User: The target is a HesB/YadR/YfhF-family protein from an Actinomycetes bacterium.

Target sequence: MIELTEWAREIVTKSQAAAARFNPSARIRLARVGGEVRAELTDQPSAEDQVVPVGSVELYVESGLEGLLDVEEPHDRLVLRPLGSAPNARGH

Starting binder: ERISLMDFFRLLIDAAFRFKSPGLSPELIARFERRLQRLYRKYERIFREGRRRRMSREEFLRIMERMFEELARVFEEFEREARRERQ

Structure prediction before any mutation:
């Protein structure tokens, strides 16, 4: 139940590549902490995690999260919005 | 409330030190912490300024890649120093 905009796919892909350089087993995991969605790095994702293919990599997402992963304007934050939301207009 | 690239940058730093710090001298750790703090402040400013001027998607990706490459070089150097110290 997680969708990504094209912009968010690029961010996740590049961030995963960076994480793998420090630890090849590291994975990006999204989870709700204290009422908000946060990223973490883990080499032991939960068996219940959703596995979301993003090109050649996989994003791990806590069970029960859903929505559209997008980039908040301007450009430097990932946000999780309701499914069916329109993607942000790209500035250029 | 949101996942920023600078939050993710901090996660990478913390993870790398968690994996590599046991048994290393406080002086080595402090030196690399200072280098990483300067790098963090550099990119925090760059992204803040780029956000205000609405930098293009392509520029953002180039800067992001540069940030991660600089970070990787600092950690590669840290790894080399750590190996030397532990021998």
């Amino acid at each position: 139940m997680i969708e990504l905009t094209e912009w968010a796919r690029e961010i996740v892909t590049k961030s995963q590549a960076a994480a793998a350089r420090f630890n090849p087993s590291a994975r990006i995991r999204l989870a709700r902490v204290g009422g908000e969605v946060r990223a973490e790095l883990t080499d032991q994702p939960s068996a219940e995690d959703q596995v979301v293919p993003v090109g050649s990599v996989e994003l791990y997402v806590e069970s029960g999260l859903e929505g559209l992963l997008d980039v908040e304007e301007p450009h430097d934050r990932l946000v999780l919005r309701p499914l069916g939301s329109a993607p942000n207009a790209r500035g250029h | 409330e949101r996942i920023s690239l600078m939050d993710f940058f901090r996660l990478l730093i913390d993870a790398a030190f968690r994996f590599k710090s046991p048994g290393l001298s406080p002086e080595l750790i402090a030196r690399f912490e200072r280098r990483l703090q300067r790098l963090y402040r550099k990119y925090e400013r760059i992204f803040r300024e780029g956000r205000r001027r609405r930098m293009s998607r392509e520029e953002f990706l180039r800067i992001m890649e540069r940030m991660f490459e600089e970070l990787a070089r600092v950690f590669e150097e840290f790894e080399r120093e750590a190996r030397r110290e532990r021998q």

Expert: All structures and binding effects discussed here are computed predictions, with no experimental measurements behind them.

User: The first step changes binder Arg2 to Leu and Leu61 to Tyr. Loop residue Arg2 forms a salt bridge with target Glu72 and lies against Arg77 and Val79. Leu61, in helix 3, meets target Trp7, Glu10 and Lys14. What happens?

Expert: The design ranks worse, so the starting binder remains the current lead. No reliable pose emerges, leaving no new contacts to read. Either the lost charge or the bulkier ring could be responsible.

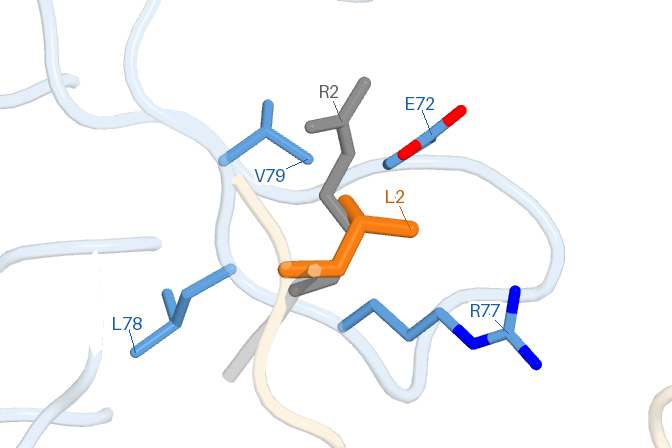
Arg2 to Leu near target Glu72, Arg77 and Val79, with the old side chain gray, the new one orange and target residues blue. Each close-up shows one of several predicted models, with close polar atoms joined by dashes; the text counts only contacts that most of the models share.

User: What about Arg57 to Tyr? This helix 3 arginine rests on target Trp7 and pairs with Glu10.

Expert: The modelled interaction is about as strong as before, and Arg57 stays. Tyrosine touches target Trp7 and His75 and hydrogen-bonds to Glu10 and the Trp7 backbone. Those gains may offset losing the salt bridge and some packing by binder Phe60 and Leu61.

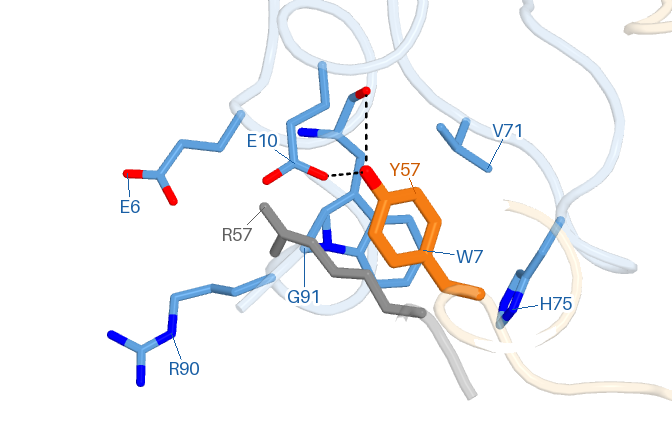
Arg57 to Tyr beside target Trp7, Glu10 and His75.

User: Binder Glu65, also in helix 3, lies against target Lys14 and forms a salt bridge with it. How does Glu65 to Gln fare?

Expert: It ranks worse and is dropped, with no dependable pose predicted. Glutamine is similar in size but neutral, which suggests that the charge pairing with target Lys14 matters.

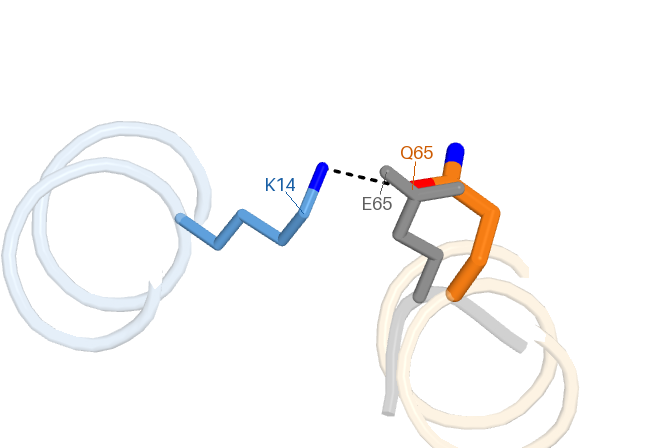
Glu65 to Gln next to target Lys14.

User: Next is Ser4 to Val in helix 1, where the serine only grazes target Asp76 and Arg77.

Expert: The modelled interaction gets much stronger, making this the current lead. Val4 itself just brushes target Ala39 and Leu78. Elsewhere, binder Arg51 gains target His75, Arg54 meets the like-charged Arg90, and Leu5 loses its backbone hydrogen bond to Asp76. A nonpolar side chain may seat the binder differently, but these contacts do not explain so large a gain.

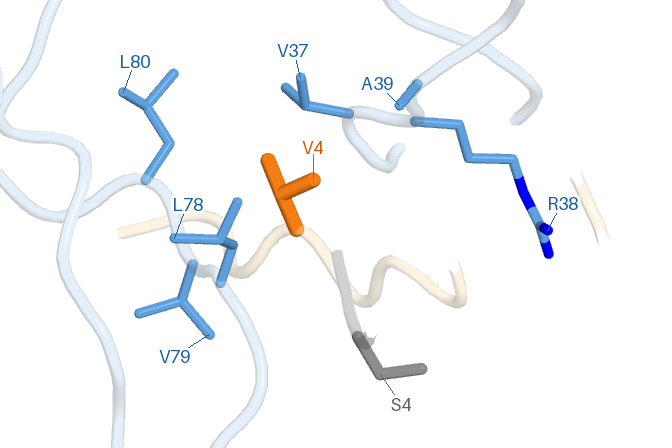
Ser4 to Val near target Ala39 and Leu78, with the old binder laid onto the new pose.

User: Now take Val4 to Pro, Leu12 to Val and Phe19 to Glu, all in helix 1. Val4 lightly touches target Ala39 and Leu78, Leu12 sits against Ala18, Ala19 and Phe22, and Phe19 leans on Asn23.

Expert: Together they rank far worse, and none is kept. Val12 retains leucine's partners, while Pro4 skims target Asp76 and Arg77, and Glu19 hardly reaches Phe22 and Asn23. Proline may constrain the start of the helix, or the shorter Val12 may fit less snugly, but the effects cannot be separated.

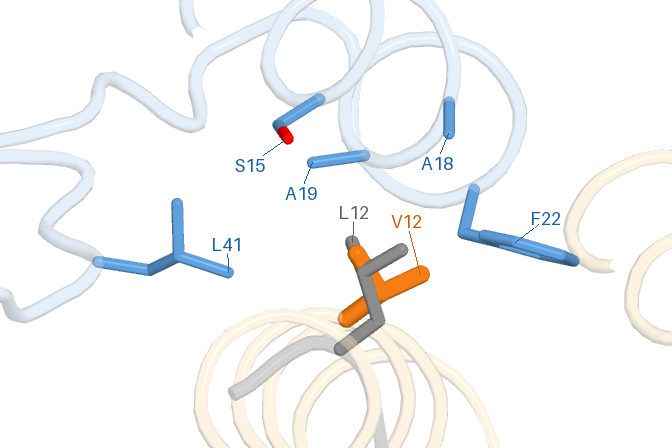
Leu12 to Val among target Ala18, Ala19 and Phe22.

User: And Leu5 to Gln with Phe68 to Tyr? Leu5, in helix 1, contacts target Arg77. Phe68, in helix 3, covers target Lys14, Ser15 and Ala18.

Expert: This pair ranks better, and both substitutions enter the current lead. Tyr68 keeps the ring's packing and adds a hydrogen bond to target Ser15, while Gln5 makes only glancing contact with Ile11, Asp76 and Arg77. The new hydroxyl is a plausible reason, though Gln5 may contribute.

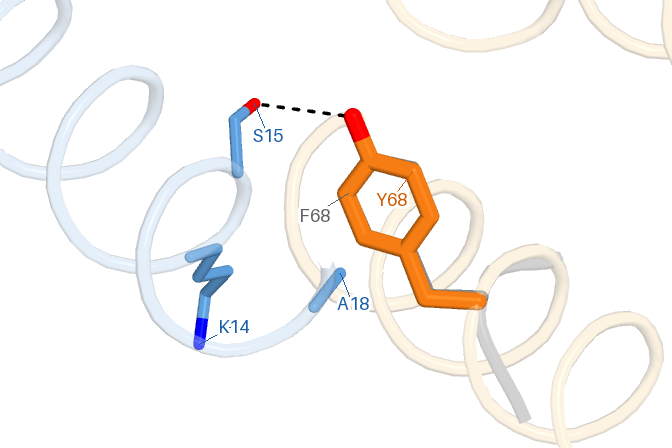
Phe68 to Tyr against target Lys14, Ser15 and Ala18.

User: What does Phe19 to Glu do alone, given that the ring rests on target Asn23?

Expert: The ranking is essentially unchanged, so the current lead stands. Glu19 scarcely touches target Phe22 and Asn23. The ring seems dispensable, which points to Pro4 or Val12 as the trouble in the earlier combination.

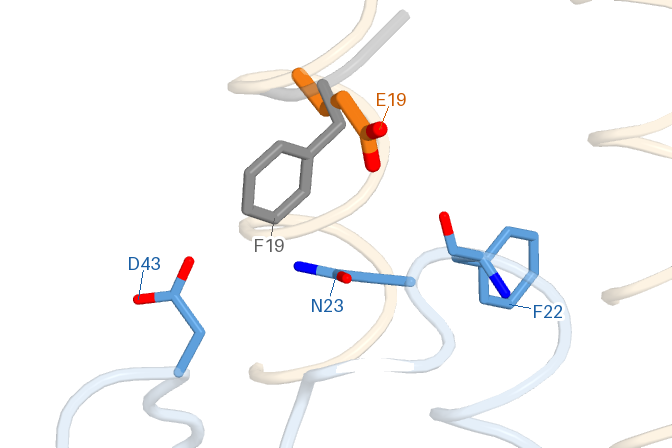
Phe19 to Glu near target Phe22, Asn23 and Asp43.

User: The next step pairs Arg2 to Lys with Leu61 to Phe. Arg2 now sits near the like-charged target Arg77, and Leu61 still contacts Trp7, Glu10 and Lys14.

Expert: The modelled interaction gets much weaker, and both are discarded. Lys2 remains near target Arg77 and touches Val79, while Phe61 adds Ile11. However, binder Leu12 loses target Phe22, and Arg57 loses its packing on Gly91. A ring at position 61 may disturb the fit, although Lys2 could also be at fault.

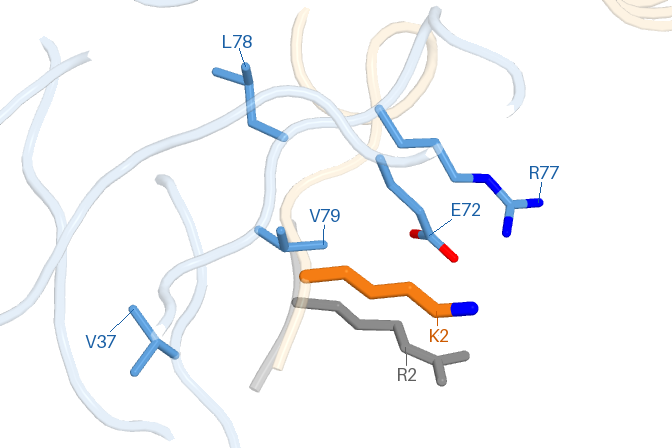
Arg2 to Lys beside target Glu72, Arg77 and Val79.

User: How about Leu12 to Phe with Arg57 to Lys? Leu12 contacts target Ala18, Ala19 and Phe22. Arg57 now touches target Glu6, Trp7 and Gly91, forms salt bridges with Glu6 and Glu10, and hydrogen-bonds to the Gly91 backbone.

Expert: That design ranks far worse and is set aside. Phe12 finds no lasting contact, Lys57 keeps only target Trp7, and binder Phe8 comes away from target Ile28, Ala39 and Leu78. The larger ring may displace helix 1. Lysine also fails to make the polar links that arginine and tyrosine can, so either substitution may hurt.

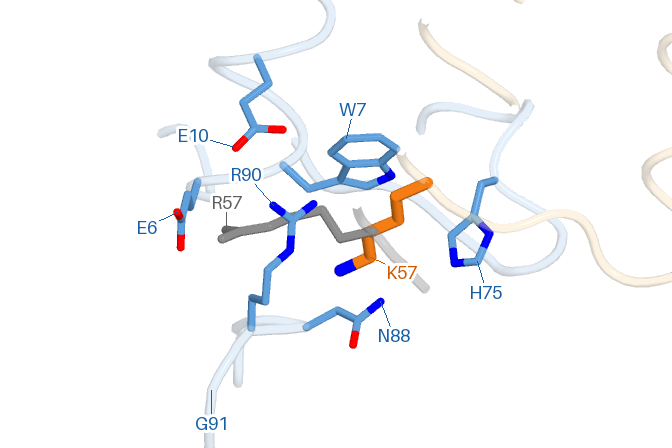
Arg57 to Lys near target Glu6, Trp7, Glu10 and Gly91.

User: Consider Arg2 to Gln, Leu61 to Phe and Ala72 to Leu. Arg2 is near target Arg77, Leu61 meets Trp7, Glu10 and Lys14, and Ala72, in helix 3, touches target Arg21.

Expert: The result is a much weaker modelled interaction, so none carries forward. Gln2 hydrogen-bonds to target Arg32 and the backbones of Gly35 and Leu80. Phe61 adds target Ile11, and Leu72 adds Phe22. Yet binder Phe8 again loses target Ile28, Ala39 and Leu78, suggesting that the added contacts do not make up for that nonpolar packing.

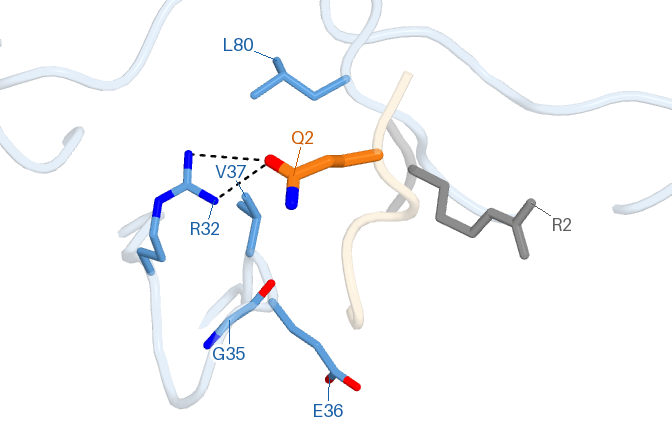
Arg2 to Gln near target Arg32, Gly35 and Leu80, with the old binder laid onto the new pose.

User: Binder Phe60, in helix 3, lies on target Trp7 and Ile11. What comes of Phe60 to Lys?

Expert: It ranks about level with the current lead and is not adopted. The pose shifts, with Lys60 still touching target Trp7 and forming a salt bridge to Asp76. That pairing may compensate for the lost Ile11 contact.

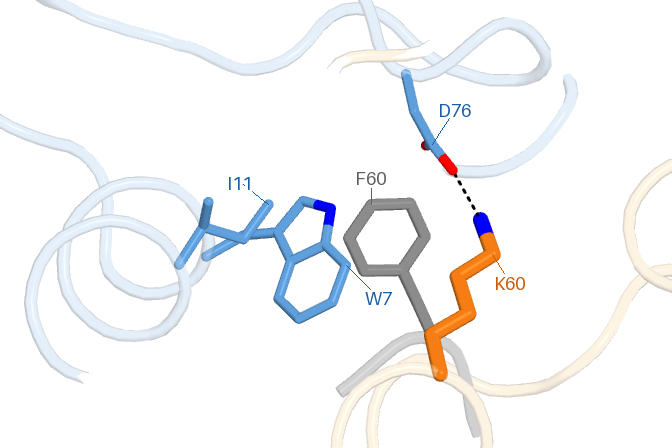
Phe60 to Lys among target Trp7, Ile11 and Asp76.

User: Then Ile3 to Leu with Tyr68 to Phe? Loop residue Ile3 contacts target Leu30, Val37 and Leu78, with a backbone hydrogen bond to Leu78. Tyr68 covers target Lys14, Ser15 and Ala18 and hydrogen-bonds to Ser15.

Expert: The pair ranks far worse, so Ile3 and Tyr68 remain. Leu3 touches only target Arg77, and Phe68 keeps its packing without the hydrogen bond. This fits a useful role for the hydroxyl, but the rearrangement at position 3 could also account for the drop.

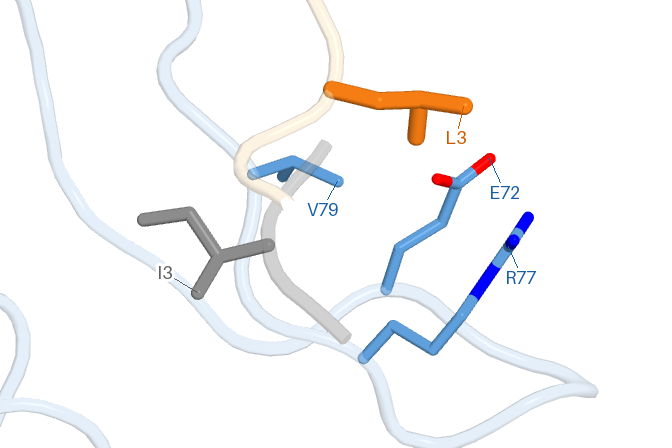
Ile3 to Leu near target Glu72, Arg77 and Val79, with the old binder laid onto the new pose.

User: Another step combines Phe19 to Glu, Met55 to Ala and Phe75 to Tyr. Phe19 leans on target Asn23, loop residue Met55 has a backbone hydrogen bond to target Arg90, and Phe75, in helix 3, meets target Phe22.

Expert: The modelled interaction weakens sharply, and the current lead holds. Glu19 has no persistent partner, Ala55 only grazes target His75, and Tyr75 stays on Phe22. Since Glu19 alone is neutral, the likelier causes are the lost link to target Arg90 or the added hydroxyl at position 75.

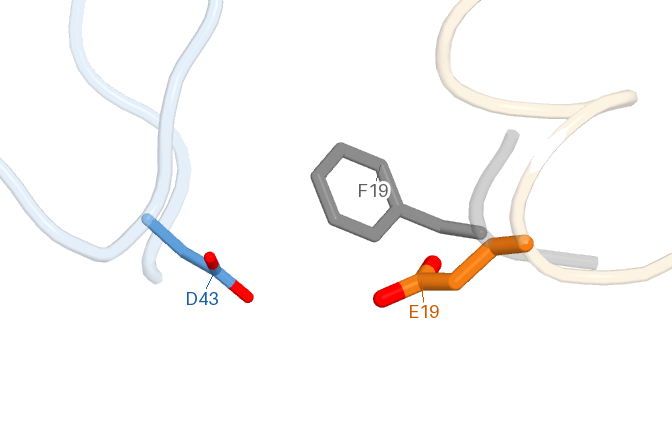
Phe19 to Glu near target Asp43, with the old binder laid onto the new pose.

User: What about Ile3 to Asn, Phe19 to Glu and Phe75 to Gly? Ile3 sits against target Leu30, Val37 and Leu78, Phe19 against Asn23, and Phe75 against Phe22.

Expert: This design ranks far better and becomes the current lead with all three substitutions. Asn3 hydrogen-bonds to the backbone of target His75, and binder Glu1 also bonds to that histidine. Glu19 makes no consistent contact, and Gly75 hardly reaches target Phe22. A new anchorage for the binder's N-terminus may outweigh the lost packing, but neither Asn3 nor Gly75 is tested alone.

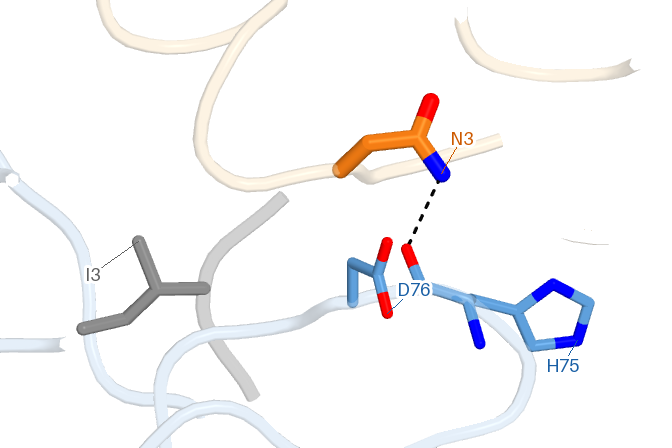
Ile3 to Asn beside target His75 and Asp76, with the old binder laid onto the new pose.

User: Now Glu65 to Asp and Leu71 to Lys, both in helix 3. Glu65 pairs with target Lys14, and Leu71 rests on Phe22.

Expert: They make the modelled interaction much weaker and are not retained. Asp65 preserves the salt bridge, but Lys71 only brushes target Phe22, and binder Asn3 loses its bond to target His75. Placing a charge where leucine covers an aromatic ring is a plausible cost, though the shorter acid may matter too.

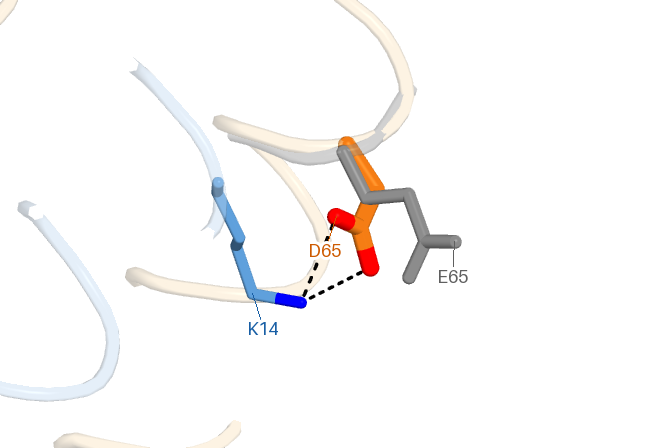
Glu65 to Asp next to target Lys14.

User: How do Phe8 to Met, Leu11 to Val and Phe60 to Ala fare? In helix 1, Phe8 contacts target Ile11, Ser15, Ile28 and Ala39, and Leu11 contacts Ala39, Glu40 and Leu41. Phe60 lies on target Trp7 and Ile11.

Expert: They rank worse, leaving the current lead in place. Met8 loses target Ile28, Val11 keeps the same partners, and Ala60 has no stable contact. Binder Glu1 and Asn3 also lose their hydrogen bonds to target His75. Trimming these side chains together probably loosens the fit.

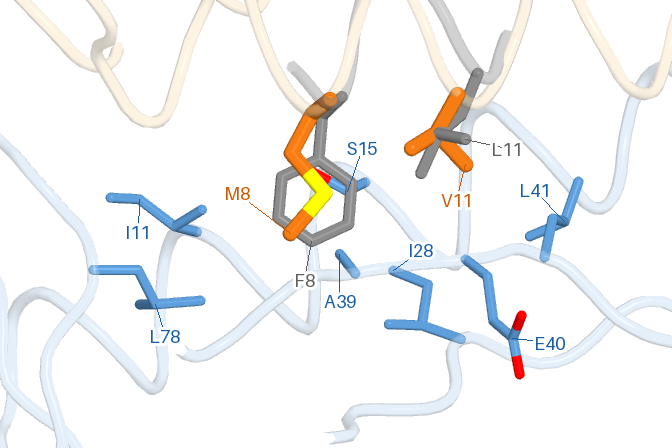
Phe8 to Met and Leu11 to Val among target Ile11, Ile28, Ala39 and Leu41.

User: Which design is best overall, and what does this target want?

Expert: The best carries Ile3 to Asn, Ser4 to Val, Leu5 to Gln, Phe19 to Glu, Phe68 to Tyr and Phe75 to Gly. It ranks far better than the start, with a confidently predicted interface.

Final binder: ERNVQMDFFRLLIDAAFREKSPGLSPELIARFERRLQRLYRKYERIFREGRRRRMSREEFLRIMERMYEELARVGEEFEREARRERQ

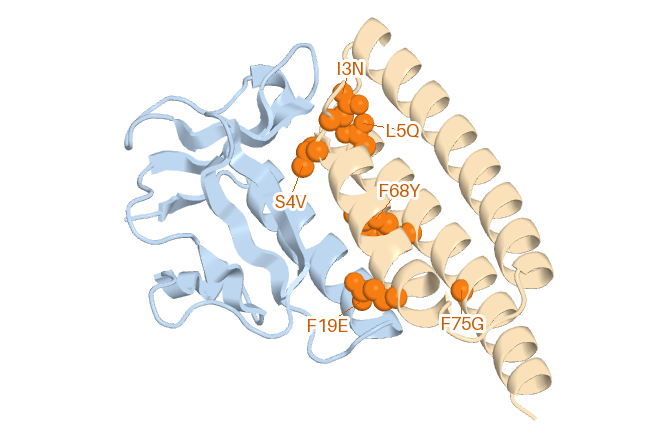
The whole final complex, target pale blue and binder pale orange, with side chains that differ from the start as orange spheres.

The predictions favor a nonpolar face on binder helix 1. Val4, the only gain shown by a lone substitution, ends up against target Ile11, Asp76 and Leu78. Phe8 reaches target Ile11 and Ile28, Leu11 covers Ala39 and Leu41, and Leu12 fits against Ala18 and Ala19. Just before that helix, polar Glu1 and Asn3 hydrogen-bond to target His75.

On helix 3, they favor an acid at 65 for target Lys14, Tyr68 for Ser15 and nonpolar Leu71 for Phe22. Position 57 accepts arginine or tyrosine, both able to engage target Trp7 and Glu10. Position 60 accepts phenylalanine or lysine, and positions 19 and 75 need no ring.

The clearest thing to avoid is neutralizing Glu65. Proline at 4, resizing Leu12, aromatics at 61 alongside changes to Arg2, lysine at 57 or 71, and shrinking several packing residues at once also look unfavorable, though these predictions all come from combined substitutions.